# Fitting a minibinder to a CRISPR-associated protein

The surface covered by the binder was built from several helices and a neighboring loop of the target, a CRISPR-associated protein from Thermococci. It offered mostly aromatic and aliphatic side chains, along with a glutamine and a glutamate.

Target sequence: MRAYITMLGRSTWALVNTYYAVVMNGYRPDKIYIFLENTHEGKLPQTVEALKIISEAYGFSPKIYWEIIEEDNFLEADEKIGTLLKTLKENKYEIAMDITSGKKALVVGAAIHALPLEIEHLFYLSLQDIEHSNRPYMMIPLHVQRLKDFMEGRRWRKL

Starting binder, a helical design of 64 residues: GLEEYKKELKQMRKDYVASMLVFDGINNGILTAEETARKTKKYTKEFLVIEKKLLAYYKKKLNQ

This is the structural model for those sequences.
């Protein structure tokens, strides 16, 4: 079973485009978990719809879950993300986390929980030109965007 | 080879349609099922015109 954890922040496109790149590179999750502060709740319906559209284009249909956290309640965020990661690991899920989207404090807190658990993937979509930040992934030139997996580099260093 | 290229074109069509539907949903609001079906047909037709030209060019290049 594969899980994908992402955070919805100011940019719906950052979340959606990273997911598209992840799916195109072969990671097709069974479950998606979206964490967001209540200030971004209005963006949730179109985000969920976009994830469904992308998934269906690649022949799969993930279950999509979300957790809405009060703005700046980092303790609540930390507890919920940490609990989710432990539960997924106990149930032997392959875990990928997206750190492209979301408030920096939320992303850093999530990564601090994820790294000791040795999750399988930590994805970041690099975009060199901000002028492309509001376009679908397939309409952005490939040379200005690059999907990185920080766990792939980390694994070779553990010897 | 020709068979691999045909598979690529089919995936590019799916990517085009998905990208356009995602763009519509984010910028214009979530589409109804009827609107989604109509737009899916529209975007598919748009890409098939391009796909036909790309396939013809590829076949011509293979004969050189």
């Amino acid at each position: 079973m594969r899980a994908y954890i992402t955070m919805l922040g100011r940019s719906t496109w950052a979340l959606v485009n990273t997911y598209y790149a992840v799916v195109m590179n072969g990671y097709r999750p069974d479950k998606i978990y979206i964490f967001l502060e209540n200030t971004h709740e209005g963006k949730l319906p179109q985000t969920v719809e976009a994830l469904k559209i992308i998934s269906e284009a690649y022949g799969f249909s993930p279950k999509i879950y979300w957790e809405i956290i009060e703005e700046d309640n980092f303790l609540e965020a930390d507890e919920k993300i940490g609990t989710l990661l432990k539960t997924l690991k106990e149930n032997k899920y392959e875990i990928a986390m997206d750190i492209t989207s979301g408030k920096k404090a939320l992303v850093v807190g999530a990564a601090i929980h994820a790294l000791p658990l040795e999750i399988e993937h930590l994805f970041y979509l690099s975009l060199q030109d901000i002028e492309h930040s509001n376009r679908p992934y397939m309409m952005i030139p490939l040379h200005v965007q690059r999907l990185k997996d920080f766990m792939e580099g980390r694994r070779w260093r553990k010897l | 080879g020709l068979e691999e290229y045909k598979k690529e074109l089919k995936q590019m069509r799916k990517d085009y349609v998905a990208s356009m539907l995602v763009f519509d949903g984010i910028n214009n609001g979530i589409l109804t099922a009827e609107e989604t079906a109509r737009k899916t047909k529209k975007y598919t037709k748009e890409f098939l015109v391009i796909e036909k030209k790309l396939l013809a060019y590829y076949k011509k290049k293979l004969n050189q």

Every structure and outcome here was computed, and none was confirmed by experiment. Each step was compared with the baseline, meaning the best design up to that point.

## Along the binder's first helix

Step 1, p.Ile26Thr, replaced an isoleucine that rested against the target's Thr12 and Trp13. In short, the prediction was worse binding. The variant could not be placed confidently on the target, perhaps because the smaller, more polar threonine covered the tryptophan less well.

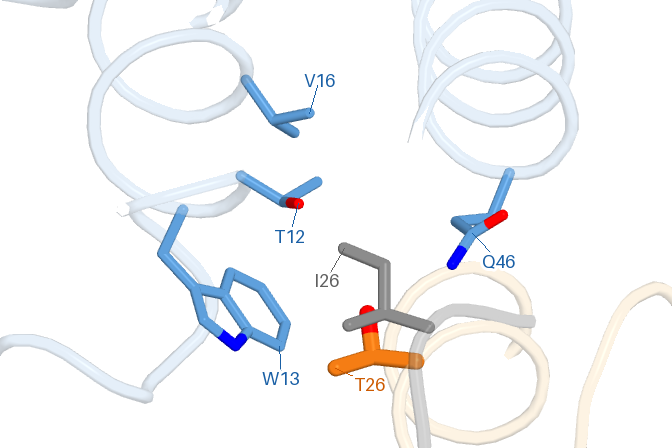
The p.Ile26Thr change laid onto the baseline pose, with the old side chain gray, the new one orange, and target Thr12, Trp13, Val16 and Gln46 blue. These views use one predicted model apiece and draw its polar contacts as dashes; the text counts only contacts that most of the models share.

In step 2, p.Asp15Val removed an aspartate that hydrogen-bonded to target Tyr20 and Tyr58 and packed against both, as well as Met138. So changed, the binder was predicted to bind less readily. No reliable pose emerged, a plausible cost of a side chain that cannot accept hydrogen bonds from tyrosine hydroxyls.

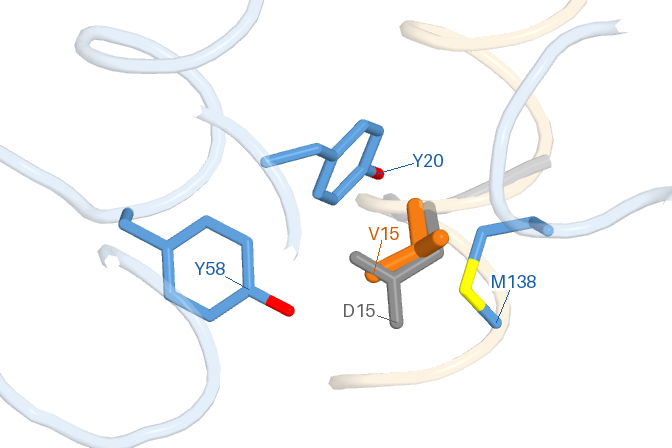
The p.Asp15Val change overlaid on the baseline pose, beside target Tyr20, Tyr58 and Met138.

Step 3 made p.Ser19Phe, where serine sat against Pro136 in the target's loop. The variant's computed affinity decreased. Its placement was uncertain, but a phenyl ring may have needed more room than this spot offered.

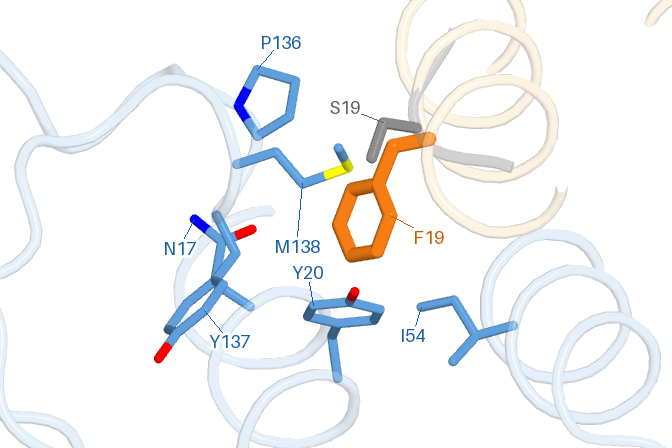
The p.Ser19Phe change among target residues including Tyr20, Pro136 and Met138.

Step 4, p.Ala18Arg, altered an alanine that only grazed target Tyr20, Ile53 and Ala57. Introducing arginine lowered predicted binding and left no dependable pose. A long, charged side chain was probably hard to accommodate among these largely nonpolar neighbors.

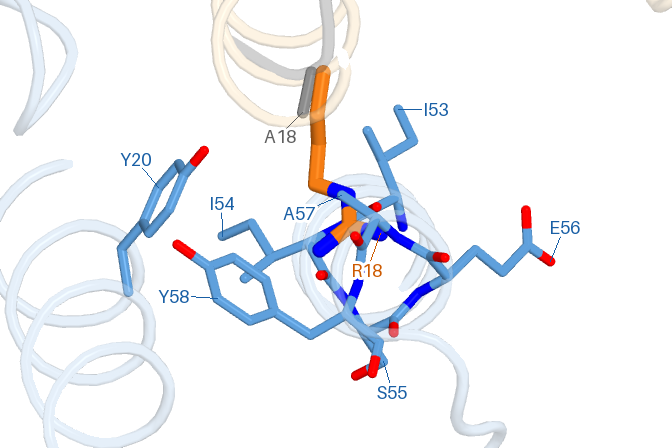
The p.Ala18Arg change laid onto the baseline pose, near target Tyr20, Ile53, Ala57 and Tyr58.

In step 5, p.Gln11Met replaced a glutamine lying against target Tyr58. In the model, this variant seemed to bind less strongly than the baseline, which therefore remained the starting design. Its pose was unresolved. Methionine has a similar reach, so the missing polar amide may have mattered.

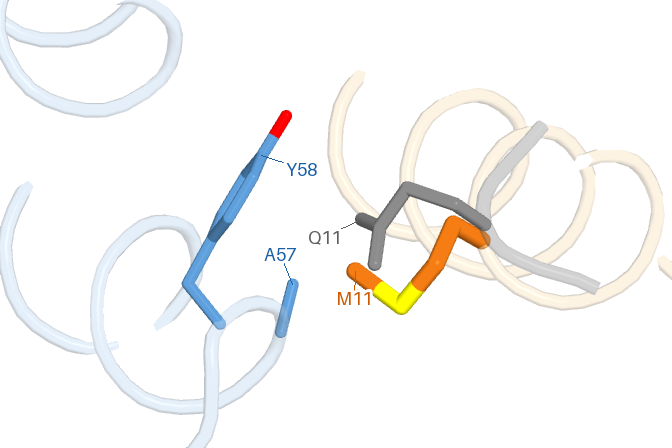
The p.Gln11Met change beside target Ala57 and Tyr58.

## Around the target's Trp13 and Pro136

Step 6, p.Phe23Arg, exchanged a ring that contacted target Trp13 and Pro136. The short version was much better predicted binding, and this became the baseline. Arginine kept both partners. Elsewhere, binder Gln11 gained a hydrogen bond to the backbone of target Ala57, while binder Val22 and Ile30 lost touch with target Trp13 and Glu49, respectively. Arginine may have packed with its stem while leaving its charged tip in water, though the contacts did not explain so large a gain.

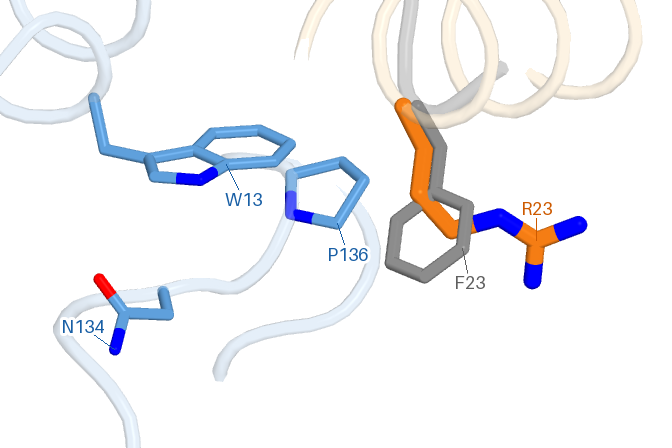
The p.Phe23Arg change with target Trp13, Asn134 and Pro136.

Step 7 combined p.Gln11Arg + p.Arg23Glu + p.Ala33Ile. The glutamine had engaged target Ala57 and Tyr58, the arginine had met target Trp13 and Pro136, and the alanine had no steady partner. With these changes, the binder was expected to bind far less readily, and it found no convincing pose. Charge reversal at position 23 was one possible cause, inseparable here from the others.

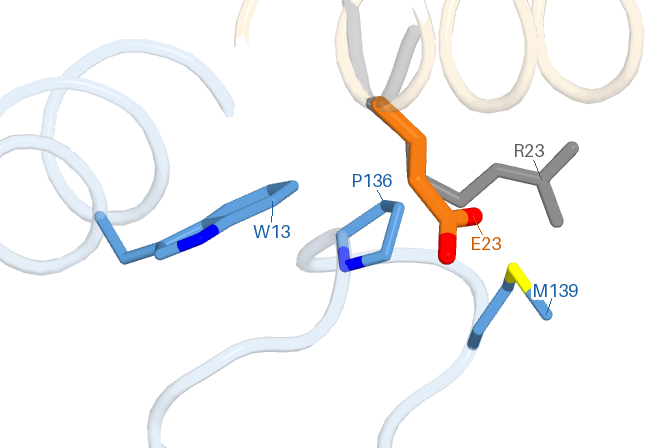
The p.Arg23Glu change overlaid on the baseline pose, with target Trp13, Pro136 and Met139.

Step 8, p.Gln11Met + p.Val22Glu + p.Arg23Asn, changed the same glutamine and arginine, plus a valine nestled against target Ala50 and Ile53. Predicted affinity fell sharply, with no trustworthy pose. Burying glutamate on a nonpolar patch could have been costly, although losing the arginine or glutamine might also have contributed.

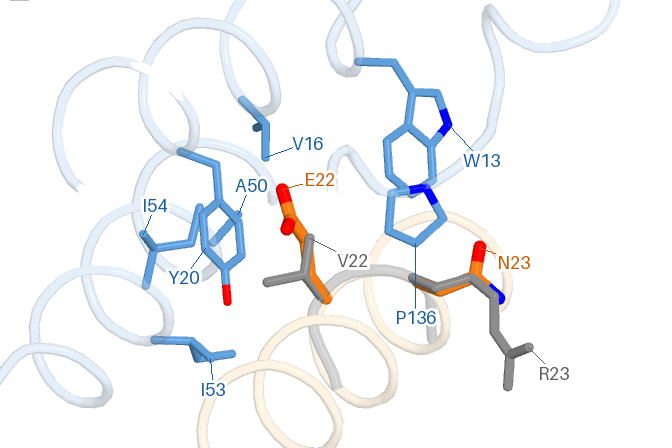
The p.Val22Glu + p.Arg23Asn changes laid onto the baseline pose, near target Trp13, Ala50, Ile53 and Pro136.

In step 9, p.Arg23Val alone altered the contact with target Trp13 and Pro136. Introducing valine greatly lowered modelled binding, and the binder could not be placed reliably. Hydrophobicity apparently was not enough here; arginine's length, its charge or both seemed to count.

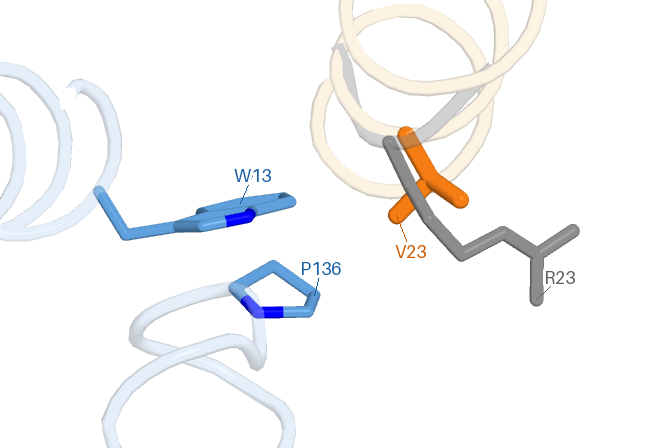
The p.Arg23Val change beside target Trp13 and Pro136.

## The target helix from Ala50 to Ala57

Step 10, p.Lys14Tyr, replaced a lysine that just brushed target Ala57. The prediction suggested weaker binding than the baseline's. Yet tyrosine packed against that alanine, and binder Val22 regained target Trp13. These added contacts left the decline unexplained.

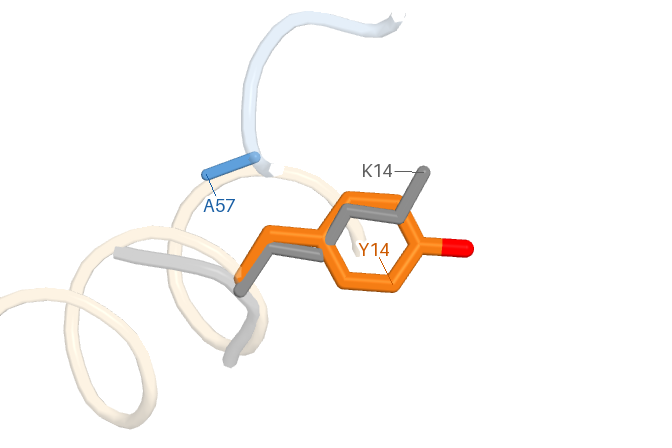
The p.Lys14Tyr change next to target Ala57.

Step 11 applied p.Val22Met to the valine resting on target Ala50 and Ile53. Put briefly, computed binding was far worse. Methionine kept target Ala50, lost Ile53 and reached Val16, Tyr20, Ile54 and Pro136 as the pose shifted. The longer side chain may have fitted only by moving the binder out of a better position.

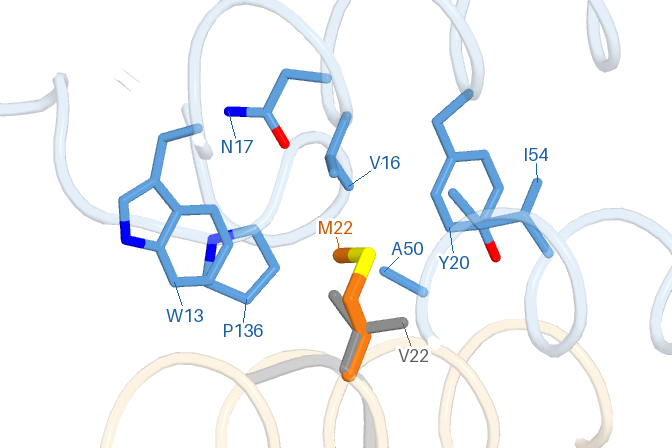
The p.Val22Met change among target residues including Val16, Tyr20, Ala50 and Ile54.

## The binder's second helix and its contact face

Step 12, p.Tyr57Glu, changed a residue on the binder's second helix that had no lasting contact with the target. The resulting binder was predicted to bind more readily and became the baseline. Glutamate made no steady contact either, so the interface offered no direct explanation. An effect on the binder's own helix or overall charge was possible.

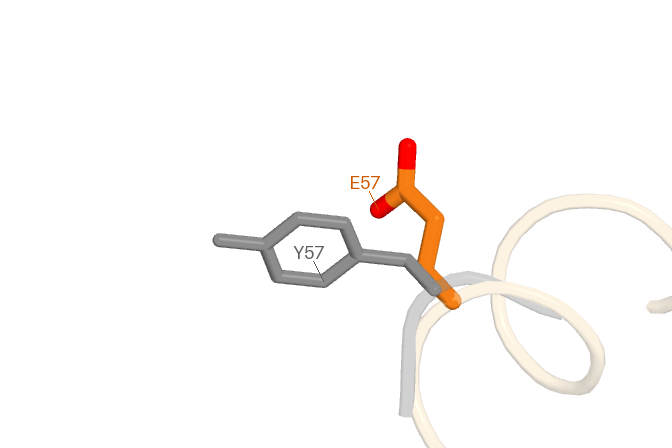
The binder's p.Tyr57Glu change, with no target residue close enough to draw.

Step 13 brought p.Asp15Val + p.Arg23Trp + p.Ile30Met. On the target, the aspartate had hydrogen-bonded to Tyr20 and Tyr58, the arginine had touched Trp13 and Pro136, and the isoleucine, from a binder loop, had met Pro45 and Gln46. Modelled affinity dropped steeply, leaving no credible pose. The loss was consistent with earlier single changes at positions 15 and 23, though no one change could be blamed.

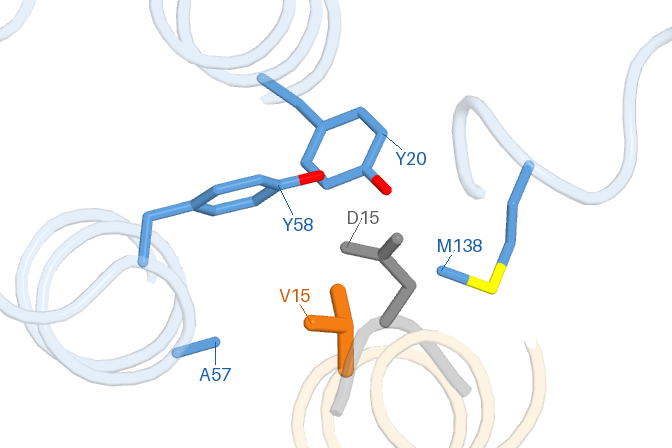
The p.Asp15Val change with target Tyr20, Ala57, Tyr58 and Met138.

Step 14 was p.Gln11Tyr + p.Lys14Glu + p.Ile26Gln. In this baseline, the glutamine engaged target Ala57 and Tyr58, the lysine leaned on target Ala57, and the isoleucine covered target Thr12, Trp13 and Val16. Introducing the trio greatly reduced expected binding, and no pose was secure. A polar amide at position 26 may have suited that patch poorly, as threonine seemed to, but its share was unknown.

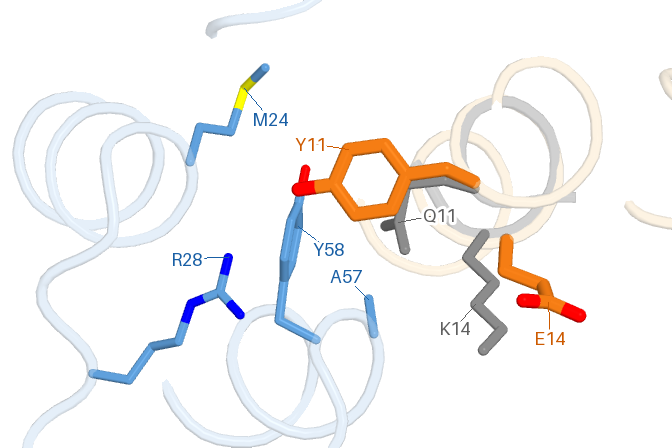
The p.Gln11Tyr + p.Lys14Glu changes overlaid on the baseline pose, near target Met24, Arg28, Ala57 and Tyr58.

Step 15 tested p.Ala33Ile alone, at a second-helix position without a stable target partner. The variant appeared in the model to bind less strongly than the baseline. Isoleucine found no partner either, although binder Ile30 picked up target Glu49. The contacts gave no clear reason for the loss.

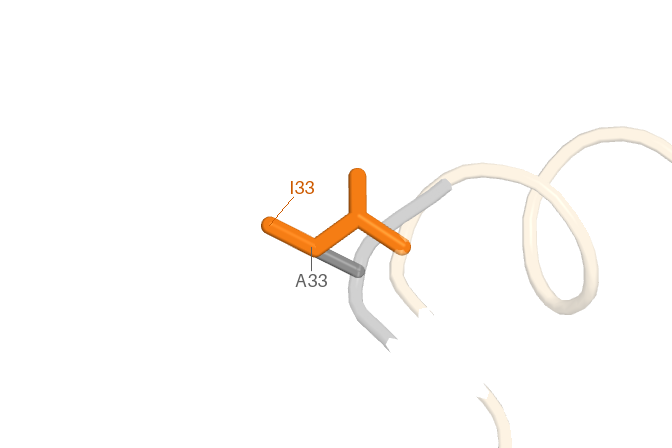
The binder's p.Ala33Ile change, with no target residue near enough to show.

## From the target's tyrosines across to Glu49

In step 16, p.Gln11Arg replaced the glutamine that hydrogen-bonded to the backbone of target Ala57 and lay against Tyr58. The short answer from the prediction was worse binding. Arginine held no steady contact and binder Asp15 stopped packing against target Tyr58, while binder Ile30 gained target Glu49. Glutamine's compact, neutral amide probably matched this site better.

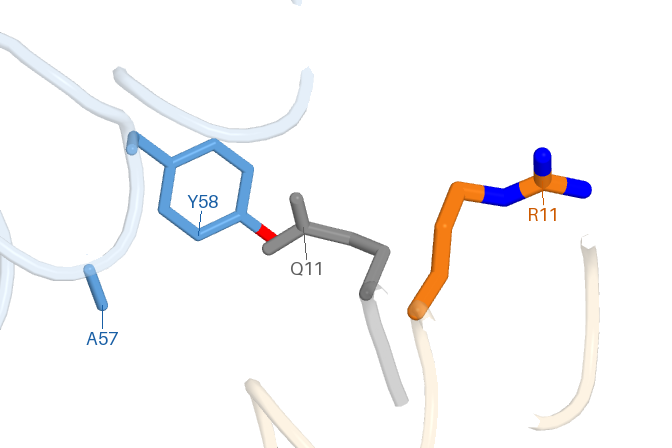
The p.Gln11Arg change beside target Ala57 and Tyr58.

Step 17 joined p.Gln11Trp + p.Asp15Ile + p.Ile26His. The first two original residues had supplied hydrogen bonds to target Ala57, Tyr20 and Tyr58, and the third had covered target Thr12, Trp13 and Val16. This binder was predicted to bind much less readily and had no well-defined pose. It likely suffered from giving up polar bonds and nonpolar packing together.

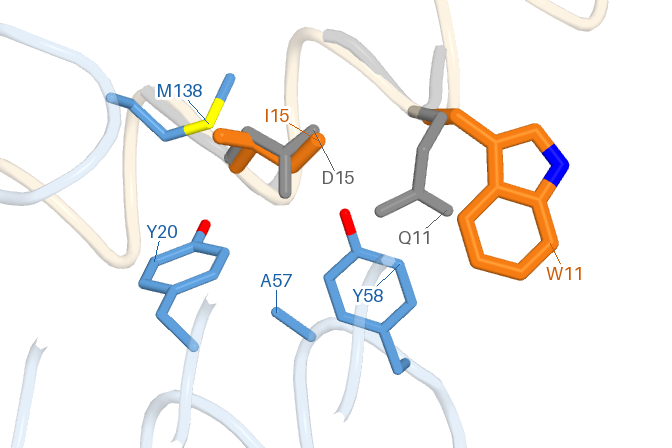
The p.Gln11Trp + p.Asp15Ile changes laid onto the baseline pose, with target Tyr20, Ala57, Tyr58 and Met138.

Step 18 combined p.Ser19Thr + p.Val22Ile + p.Gly25Thr. On the target, the serine had touched Pro136, the valine had sat against Ala50, Ile53 and Ile54, and the glycine had scarcely reached Gln46. Predicted affinity increased, and all three changes were kept.

Binder Thr19 added target Met138 and Met139, binder Ile22 added target Trp13 and Tyr20, and binder Thr25 settled against target Gln46 and Glu49. The binder's Arg23 traded target Trp13 for Met139, its Ile30 gained target Glu49, and its Asp15 lost a backbone hydrogen bond to target Tyr20 while keeping its side-chain bonds. Modest increases in bulk may have filled gaps, but no change could be credited individually.

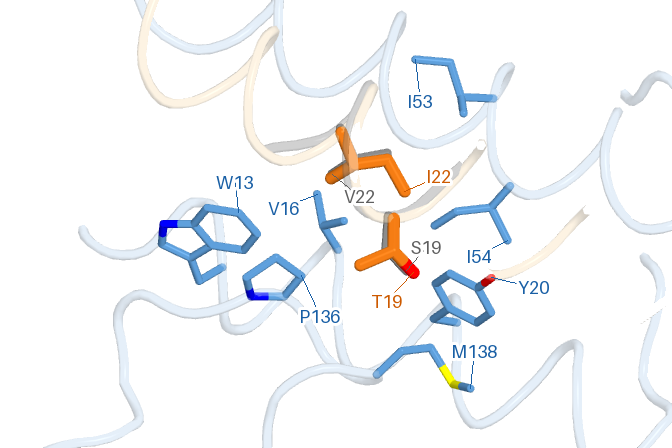
The p.Ser19Thr + p.Val22Ile changes among target residues including Trp13, Tyr20, Ile53, Pro136 and Met138.

## The interface as a whole

The best design carried p.Ser19Thr + p.Val22Ile + p.Phe23Arg + p.Gly25Thr + p.Tyr57Glu. Its interface was modelled with confidence, and its predicted binding was far better than the starting design's.

Final sequence: GLEEYKKELKQMRKDYVATMLIRDTINNGILTAEETARKTKKYTKEFLVIEKKLLAEYKKKLNQ

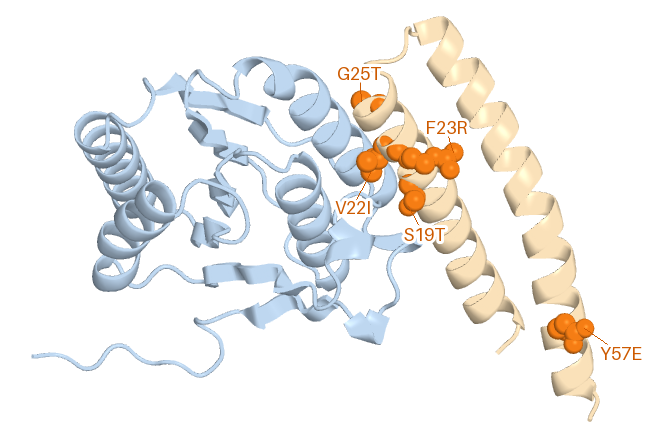
The whole final complex, with the target pale blue, the binder pale orange and side chains that differ from the start as orange spheres.

The predictions favored a binder whose first helix paired hydrogen bonding at one end with close packing along the rest. At the polar end, they preferred aspartate at binder position 15, bridging target Tyr20 and Tyr58, and glutamine at 11, reaching the backbone of target Ala57. Farther along, they favored branched nonpolar residues at binder positions 22 and 26, over the target's Trp13 and nearby aliphatic side chains. Arginine at 23, beside target Pro136, gave the largest computed gain.

The models also favored a small residue at binder position 18 and, as a set with Ile22, threonines at 19 and 25. Binder Met20, Leu21 and Ile30 supplied further packing but were never varied alone. Away from the contact face, glutamate was preferred to tyrosine at binder position 57, and alanine to isoleucine at 33.

The predictions argued against bulky residues at binder positions 18 and 19, methionine at 22, polar residues at 26, tyrosine at 14, and giving up Gln11, Asp15 or Arg23. Extra contacts alone did not ensure better predicted binding, particularly when the pose shifted with them.